The target is a PadR family transcriptional regulator from Actinomycetota, or possibly one domain of it.

Target sequence: MSSPRTTTTYALLGLLMARPWTTYELAKQVHRSLNWFWPRAERKLYDEPKRLVADGLATATKAATGKRPRTVYGITNAGRAELRRWLGEPPAPRSSEFEGMVKVFFADAGSLSQLTTTLNRIEEEAAERIGALAAMAAVGADVPEFPERLHINALCLRLQLEQEATVLRWADWARDSVGEWKDARDPGSWDARAVLTRLAADARAVTAVVEPHARPA

Starting minibinder: MNKKERKEYYKRVYKSAKKYMKEQIKDGLKKEIIIKYVEKYVSYALDKFYDDETKKEKKEIIRKLKRLLK

Predicted starting complex, target first:
């Protein structure tokens, strides 16, 4: 009994829409693009293309170029139709994995030095990712790999940049905040209650802009 | 992509990366940051090709651009 199709199934099928790929090329493309919002695809790179072939959604062709035989995967008309059908389904609820935040959430089990190191690494990673996004945007504007998909790439990259910029700004604020603490378990005069009150107000303000029905009369 | 098309693409990437580098210089970024950004640019533009020839060309383009920065 075959497993149900998953988001990884359709993500790989979507990459095959762009062009045929060897397994190696597909792995590289997942890393340089899809990993930004669906890194789970990386773990299924060797099994999922074979499953797509078995289901008639993709083809496997042997390419004997040079001295290494290679399997090239391509999409079928049935695969194109199935991807189109899946795009009509509402997306599953969002989820994310952010180990740095798990360490922040349990920081009171450690030292301020450990927390500060984690915050510095979160900030450093966000800056590195912003640099990568800047390069991707600049290449896309001038020497695009898939010119016919620029509008899709622009939508995706804009959100990714906004997310990383938010993490960067948060990390800076968090470092400043933690700098006022006496200990990981003792914030001293840093007023957590005032911070939470401000956050509640900020959340209401954001909700009012997005949903007019929620605005007070 | 045939040999001629590939050679033309490498030339386009070099010219485009050089333009990108000049924009970073105009923005006043430090040399070390410009090098990182240009390396990311060239890598992203060429890493869609997975052969040894392209890896060599990537290194050569980066070397040329670094010389211009010095």

None of these binders has been made or assayed, so every structure and outcome is computed rather than measured.

What happens in trial 1, when the binder takes K40D and Y44F in helix 2 and K48A in the following loop? The starting design has no reliably placed complex, so the old residues have no known partners. Predicted binding is about the same, and the start remains the incumbent, the design to beat. The variant cannot be placed either, leaving no contacts to interpret.

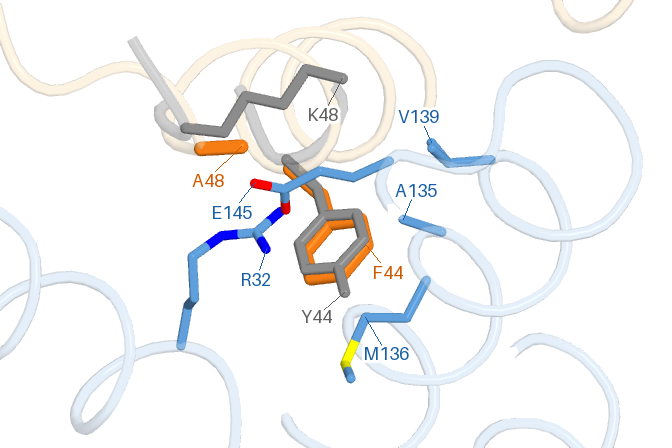
Binder swaps Y44F and K48A near target R32, M136, V139 and E145, with old side chains gray, new ones orange and target residues blue. In every panel, a dashed line is a polar contact in that particular model; the description keeps to bonds found in a majority of the models.

How does K19I fare alone, replacing a helix 1 lysine that has no assigned partner? It underperforms in silico and is dropped. A charge gives way to a branched hydrocarbon, but with neither design settling on the target, the cause is unclear.

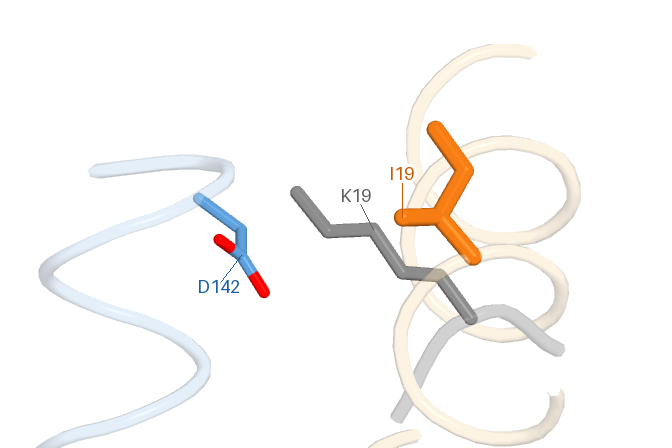
Binder swap K19I near target D142.

What about K40F in helix 2, K48P in the loop and R67K in helix 3, again with no established contacts to lose? Computed binding is essentially unchanged, and the incumbent stays. The placement is still uncertain, so a ring at position 40 is not enough in this company.

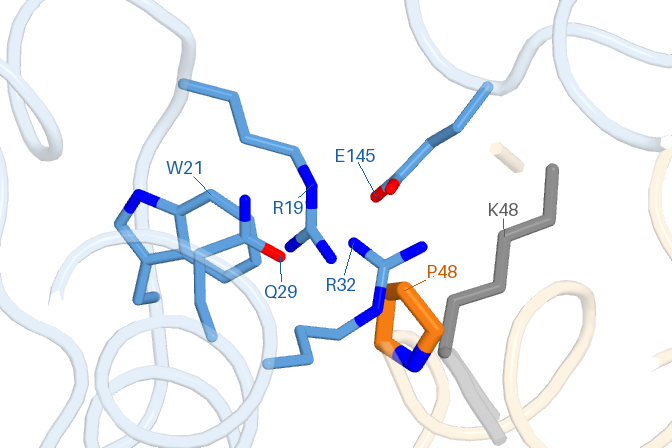
Binder swap K48P near target R19, W21, Q29, R32 and E145.

Trial 4 combines K40Y and Y41F in helix 2 with K48R in the loop, none of which has a defined partner beforehand. What follows? Predicted binding is far stronger, and all three swaps are carried forward. The binder now has a definite position: its Y40 rests against target G131 and A132, its F41 against target A138 and V139, and its R48 forms a salt bridge with target E145. Small residues on the target helix probably let rings lie close, while arginine complements the glutamate's charge. No single swap can claim the gain.

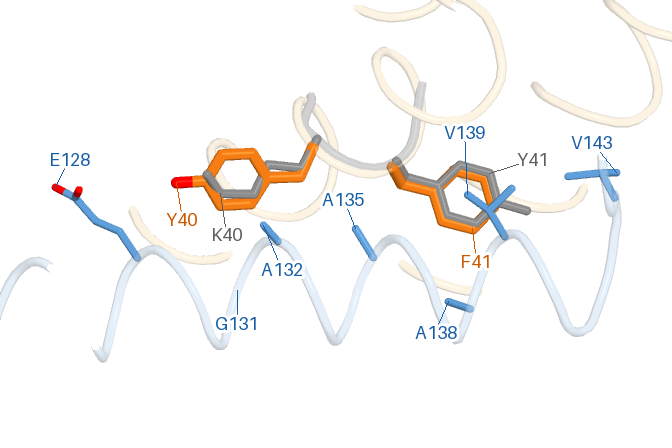
Binder swaps Y41F and K40Y near target G131, A132, A135, A138 and V139.

In this incumbent, binder R12 in helix 1 touches target V143, binder A45 in helix 2 meets target V139, and the loop's D47 grazes target R32. What do R12K, A45G and D47Y do? The modelled interaction gets much weaker, and the swaps are discarded. The binder no longer docks reliably. Glycine removes a contacting methyl group and may loosen the helix, though its share of the loss is unknown.

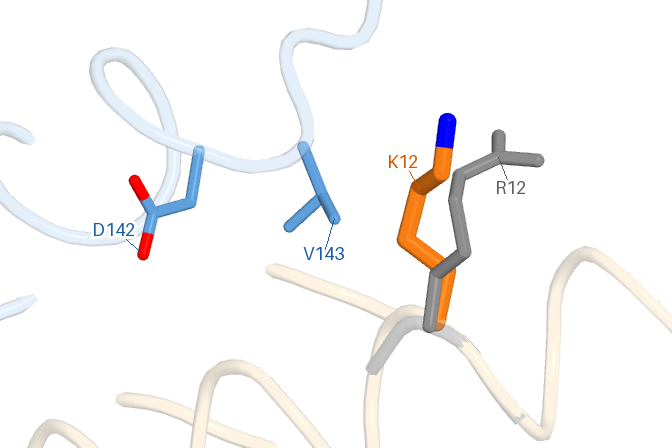
Binder swap R12K, overlaid on the earlier design's pose, near target D142 and V143.

Binder Y9 in helix 1 brushes target V143, while Y40 covers target G131 and A132 and R48 pairs with target E145. Where do Y9L, Y40L and R48M lead? Computed binding goes down sharply, leaving the incumbent in place. No dependable complex emerges. Methionine cannot form the salt bridge and leucine lacks tyrosine's flat face, either of which could contribute.

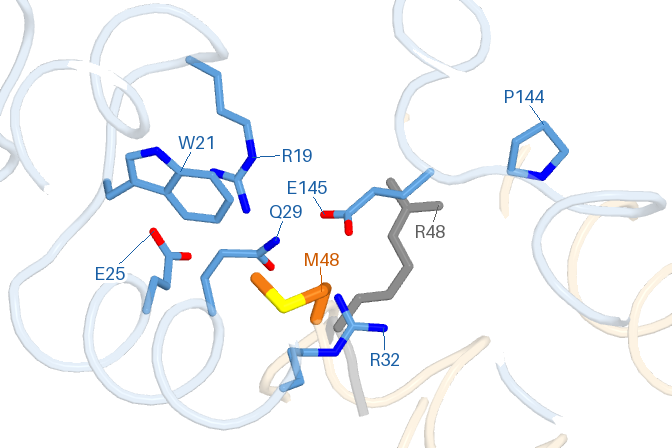
Binder swap R48M near target R32, P144 and E145.

On binder helix 1, K19 forms a salt bridge with target D142 and Y20 leans on target A138; on helix 2, F41 meets target A138 and V139. What comes of K19P, Y20A and F41R? The variant underperforms badly in silico and is set aside. Its position becomes uncertain. Plausibly, proline disrupts the helix, alanine gives up packing surface, and arginine brings charge to a nonpolar patch.

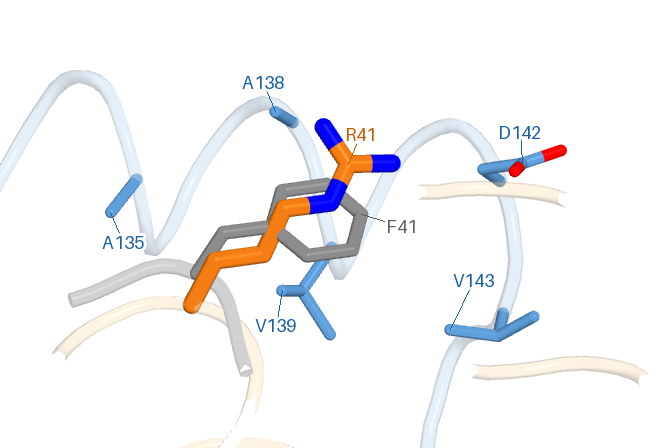
Binder swap F41R near target A135, A138, V139 and D142.

Does Y20F matter, removing just a hydroxyl from the binder ring that touches target A138? Predicted binding is stronger, and this variant becomes the incumbent. Binder F20 keeps that contact and also reaches target A134 and A135. Because the swap comes alone, it earns the credit. The likely reason is that alanine side chains offer a hydroxyl no hydrogen bond, whereas a plain ring can settle among their methyl groups.

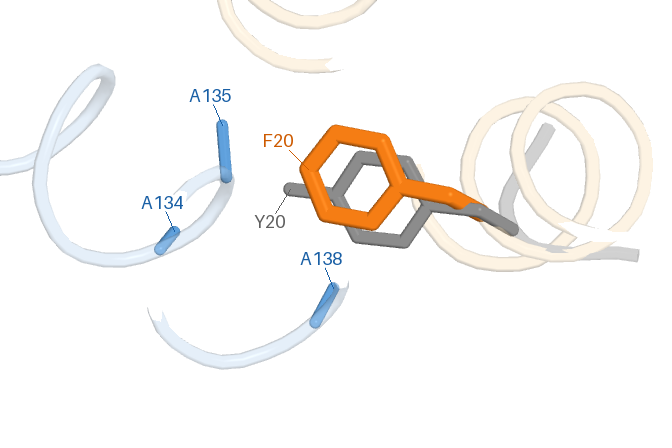
Binder swap Y20F near target A134, A135 and A138.

Trial 9 makes K19L, F41A and R48N, changing the binder's salt bridge partners for target D142 and E145 and its ring over target A138 and V139. How does it compare? The modelled interaction gets far weaker, so nothing is kept.

Binder L19 has no lasting contact, and A41 touches target A135 and V139. Binder N48 hydrogen bonds to target E145, lies against it and target F146, and makes a backbone hydrogen bond with target R19. Elsewhere, binder K36 gains a salt bridge to target E128, and binder Y50 gains packing with target W21 and a hydrogen bond to target Q29. However, binder Y40 leaves target G131 and binder A45 leaves target V139. The new contacts apparently cannot replace the original packing and charge pairs.

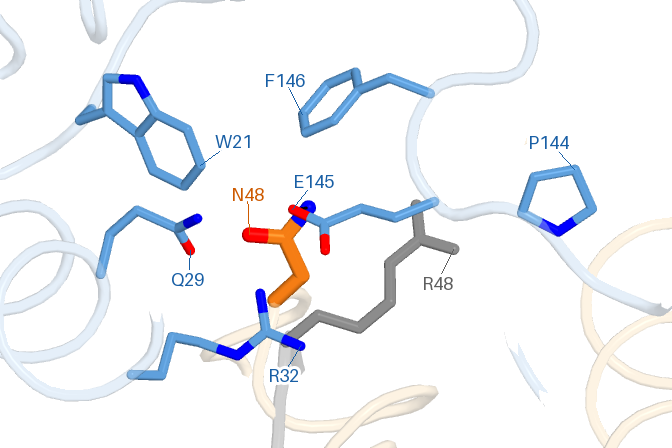
Binder swap R48N near target W21, Q29, E145 and F146.

Binder Y37 in helix 2 sits on target G131, F41 on target A138 and V139, and the loop's Y50 on target Y24, E25 and K28. What is the effect of Y37T, F41I and Y50Q? Computed binding falls steeply, and the incumbent stands. No clear docking survives. Losing the rings may cost too much surface, and threonine and isoleucine, which branch near the backbone, may suit helix 2 poorly.

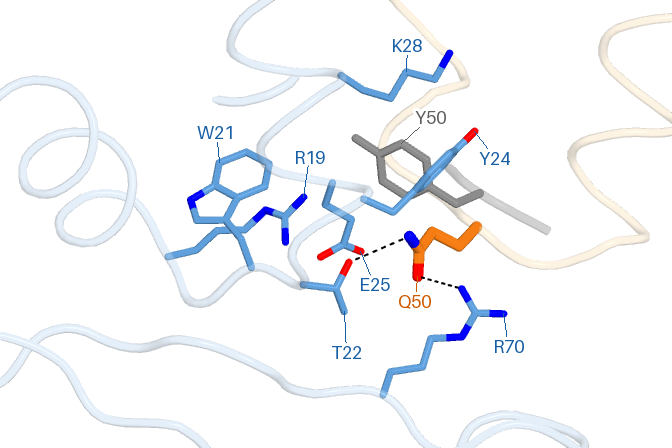
Binder swap Y50Q near target Y24, E25 and K28.

What does A45N do by itself, where the binder's alanine meets target V139? Predicted binding is far weaker, and alanine stays. The variant cannot be placed with confidence. This suggests a snug, nonpolar spot that accepts a methyl group but not a larger, polar amide.

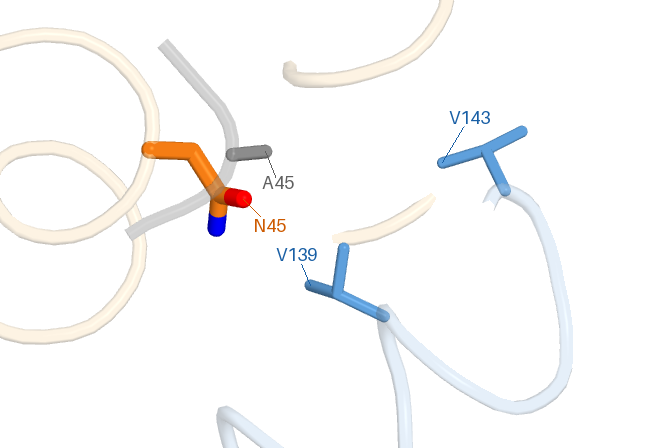
Binder swap A45N near target V139 and V143.

Binder V13 in helix 1 skims target V143, K19 pairs with target D142, and Y50 contacts target Y24, E25 and K28. How do V13P, K19R and Y50F turn out? They underperform by a wide margin in silico and are dropped. The complex loses its defined arrangement. Proline within a helix is the natural suspect, but the two conservative swaps cannot be judged separately.

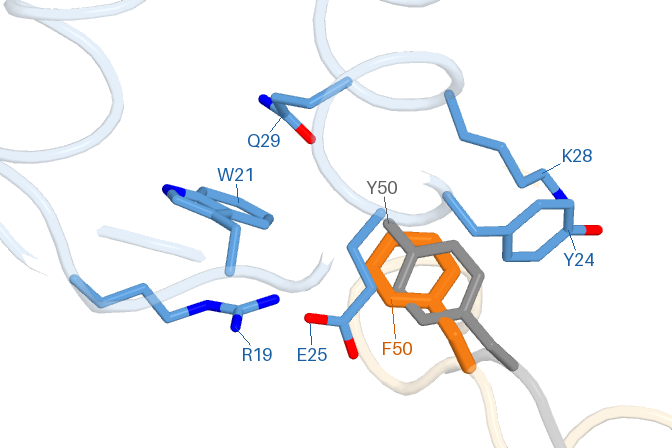
Binder swap Y50F near target W21, Y24, E25 and K28.

What if R12K comes alone, now that the binder's arginine only grazes target V143? Computed binding holds about level, and the incumbent keeps R12. Lysine makes the same faint contact with the same charge. This points toward A45G or D47Y as the cause of the earlier loss involving R12K, although the incumbent has since changed.

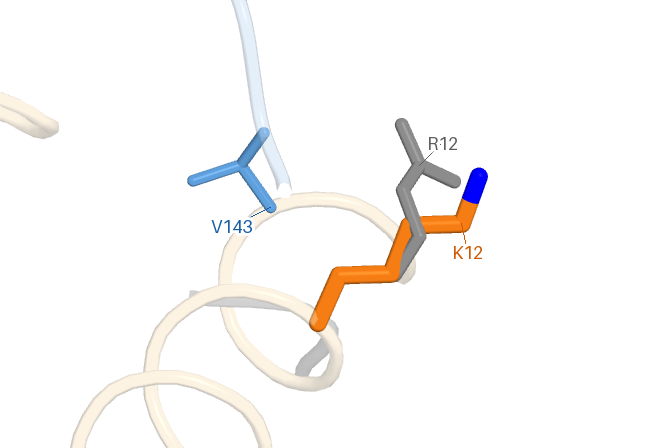
Binder swap R12K near target V143.

Binder F20 spans target A134, A135 and A138, Y37 covers target G131, and D47 lightly touches target K28 and R32. What results from F20Y, Y37H and D47K? The modelled interaction gets much weaker, and the incumbent is retained. Binder Y20 reaches only target A138, H37 still meets target G131, and K47 lies against target R32. Restoring the hydroxyl probably undoes the earlier gain, and a smaller ring at 37 or a lysine beside arginine may add to the cost.

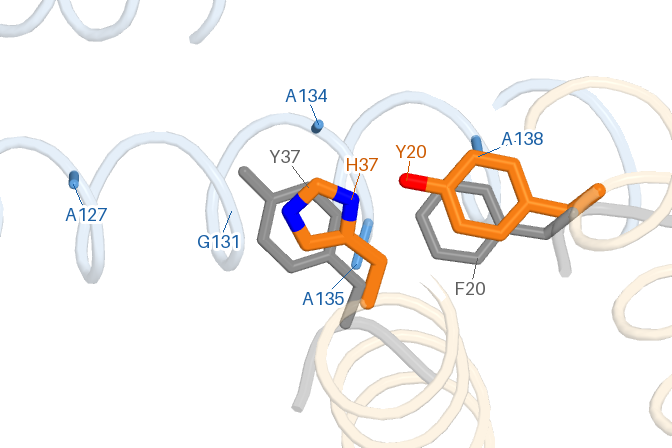
Binder swaps F20Y and Y37H near target G131, A134, A135 and A138.

Trial 15 applies K19Y, F20I and D47E to the binder's partner for target D142, its ring on the target alanines, and its light contact with target K28 and R32. Which way does it go? Predicted binding is much weaker, and none of the swaps is adopted. No trustworthy placement remains. The lost charge at 19 and lost ring at 20 seem likelier causes than the longer acid at 47.

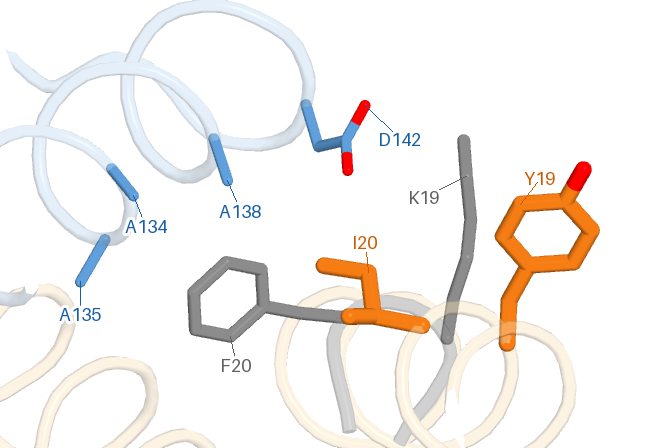
Binder swaps F20I and K19Y near target A134, A135, A138 and D142.

Binder K22 in helix 1 has no consistent partner, Y37 touches target G131, and Y50 rests on target Y24, E25 and K28. What do K22N, Y37W and Y50D bring? The variant outperforms the incumbent in silico and replaces it. Binder W37 spreads across target I130, G131 and A134, while N22 still has no regular contact. Binder D50 retains only target Y24, and binder Y9 loses target V143. Tryptophan's broader face plausibly helps, as might an acid near the target's basic residues, but neither effect is isolated.

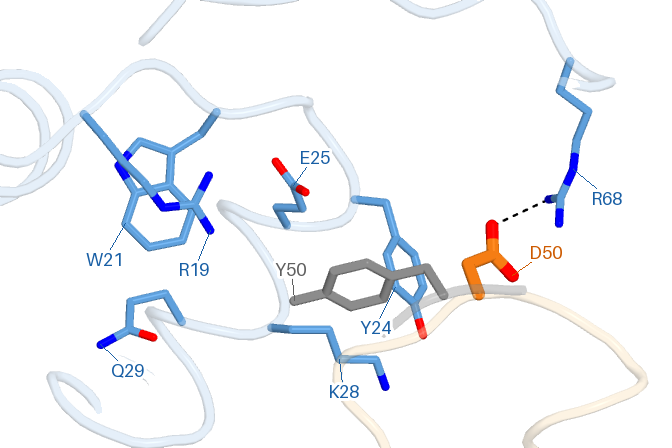
Binder swap Y50D near target R19, Y24, K28 and R68.

Binder F41 contacts target A138 and V139, and D47 brushes target Y24 and K28. Binder Y44 lies against target R32, M136 and V139, with a backbone hydrogen bond to that arginine. How do F41H, Y44F and D47Q fare? Computed binding is about the same, so the incumbent stays.

Binder H41 keeps the old ring's partners, F44 shifts to target A132, A135 and M136, and Q47 touches target R32 and makes a backbone hydrogen bond with target K28. Binder Y9 and R12 gain contact with target V143, and binder S16 hydrogen bonds to target D142, but binder R48 loses its salt bridge to target E145. These gains and losses may roughly cancel.

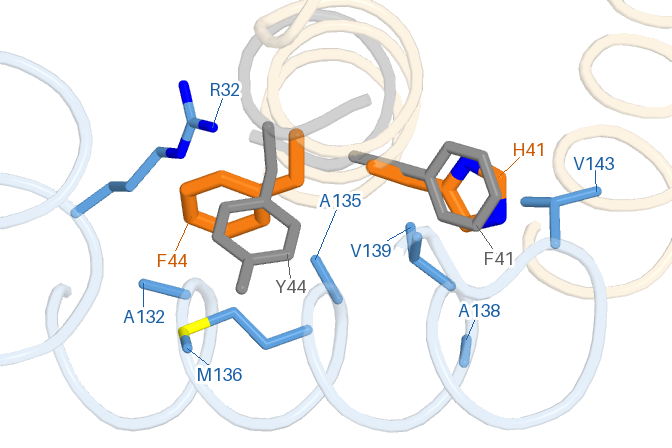
Binder swaps Y44F and F41H near target A132, A135, M136, A138 and V139.

The best design overall comes from trial 16. It carries Y20F, K22N, Y37W, K40Y, Y41F, K48R and Y50D, and its predicted binding is far stronger than the start's, with a confidently modelled interface.

Final sequence: MNKKERKEYYKRVYKSAKKFMNEQIKDGLKKEIIIKWVEYFVSYALDRFDDDETKKEKKEIIRKLKRLLK

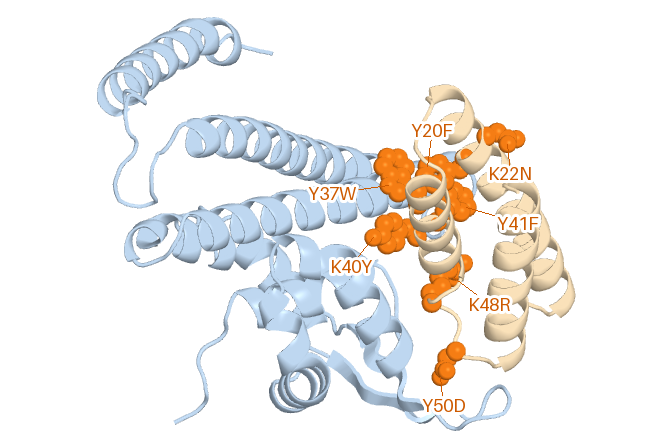
The whole final complex, with the target pale blue, the binder pale orange and side chains that differ from the start as orange spheres.

The predictions favor a binder that lays aromatic rings along the target helix from I130 to V139, a surface rich in small residues. Binder F20 covers target A134, A135 and A138, and its advantage over tyrosine is the only gain shown by a lone swap. Binder W37, Y40, F41 and Y44 extend the packing, although histidine at 41 and phenylalanine at 44 are tolerated in one combination. Among these rings, binder position 45 is best left as alanine against target V139.

Around that core, the predictions favor positive side chains facing target acids: binder K19, with S16 nearby, at target D142, and binder R48 at target E145. The latter bridge appears dispensable when other contacts form. Binder position 50 touches target Y24 but does not need a ring. The clearest swaps to avoid are A45N and, in the starting design, K19I. Prolines in helix 1 and nonaromatic replacements for the core rings also look unfavorable, though that evidence comes only from combined swaps.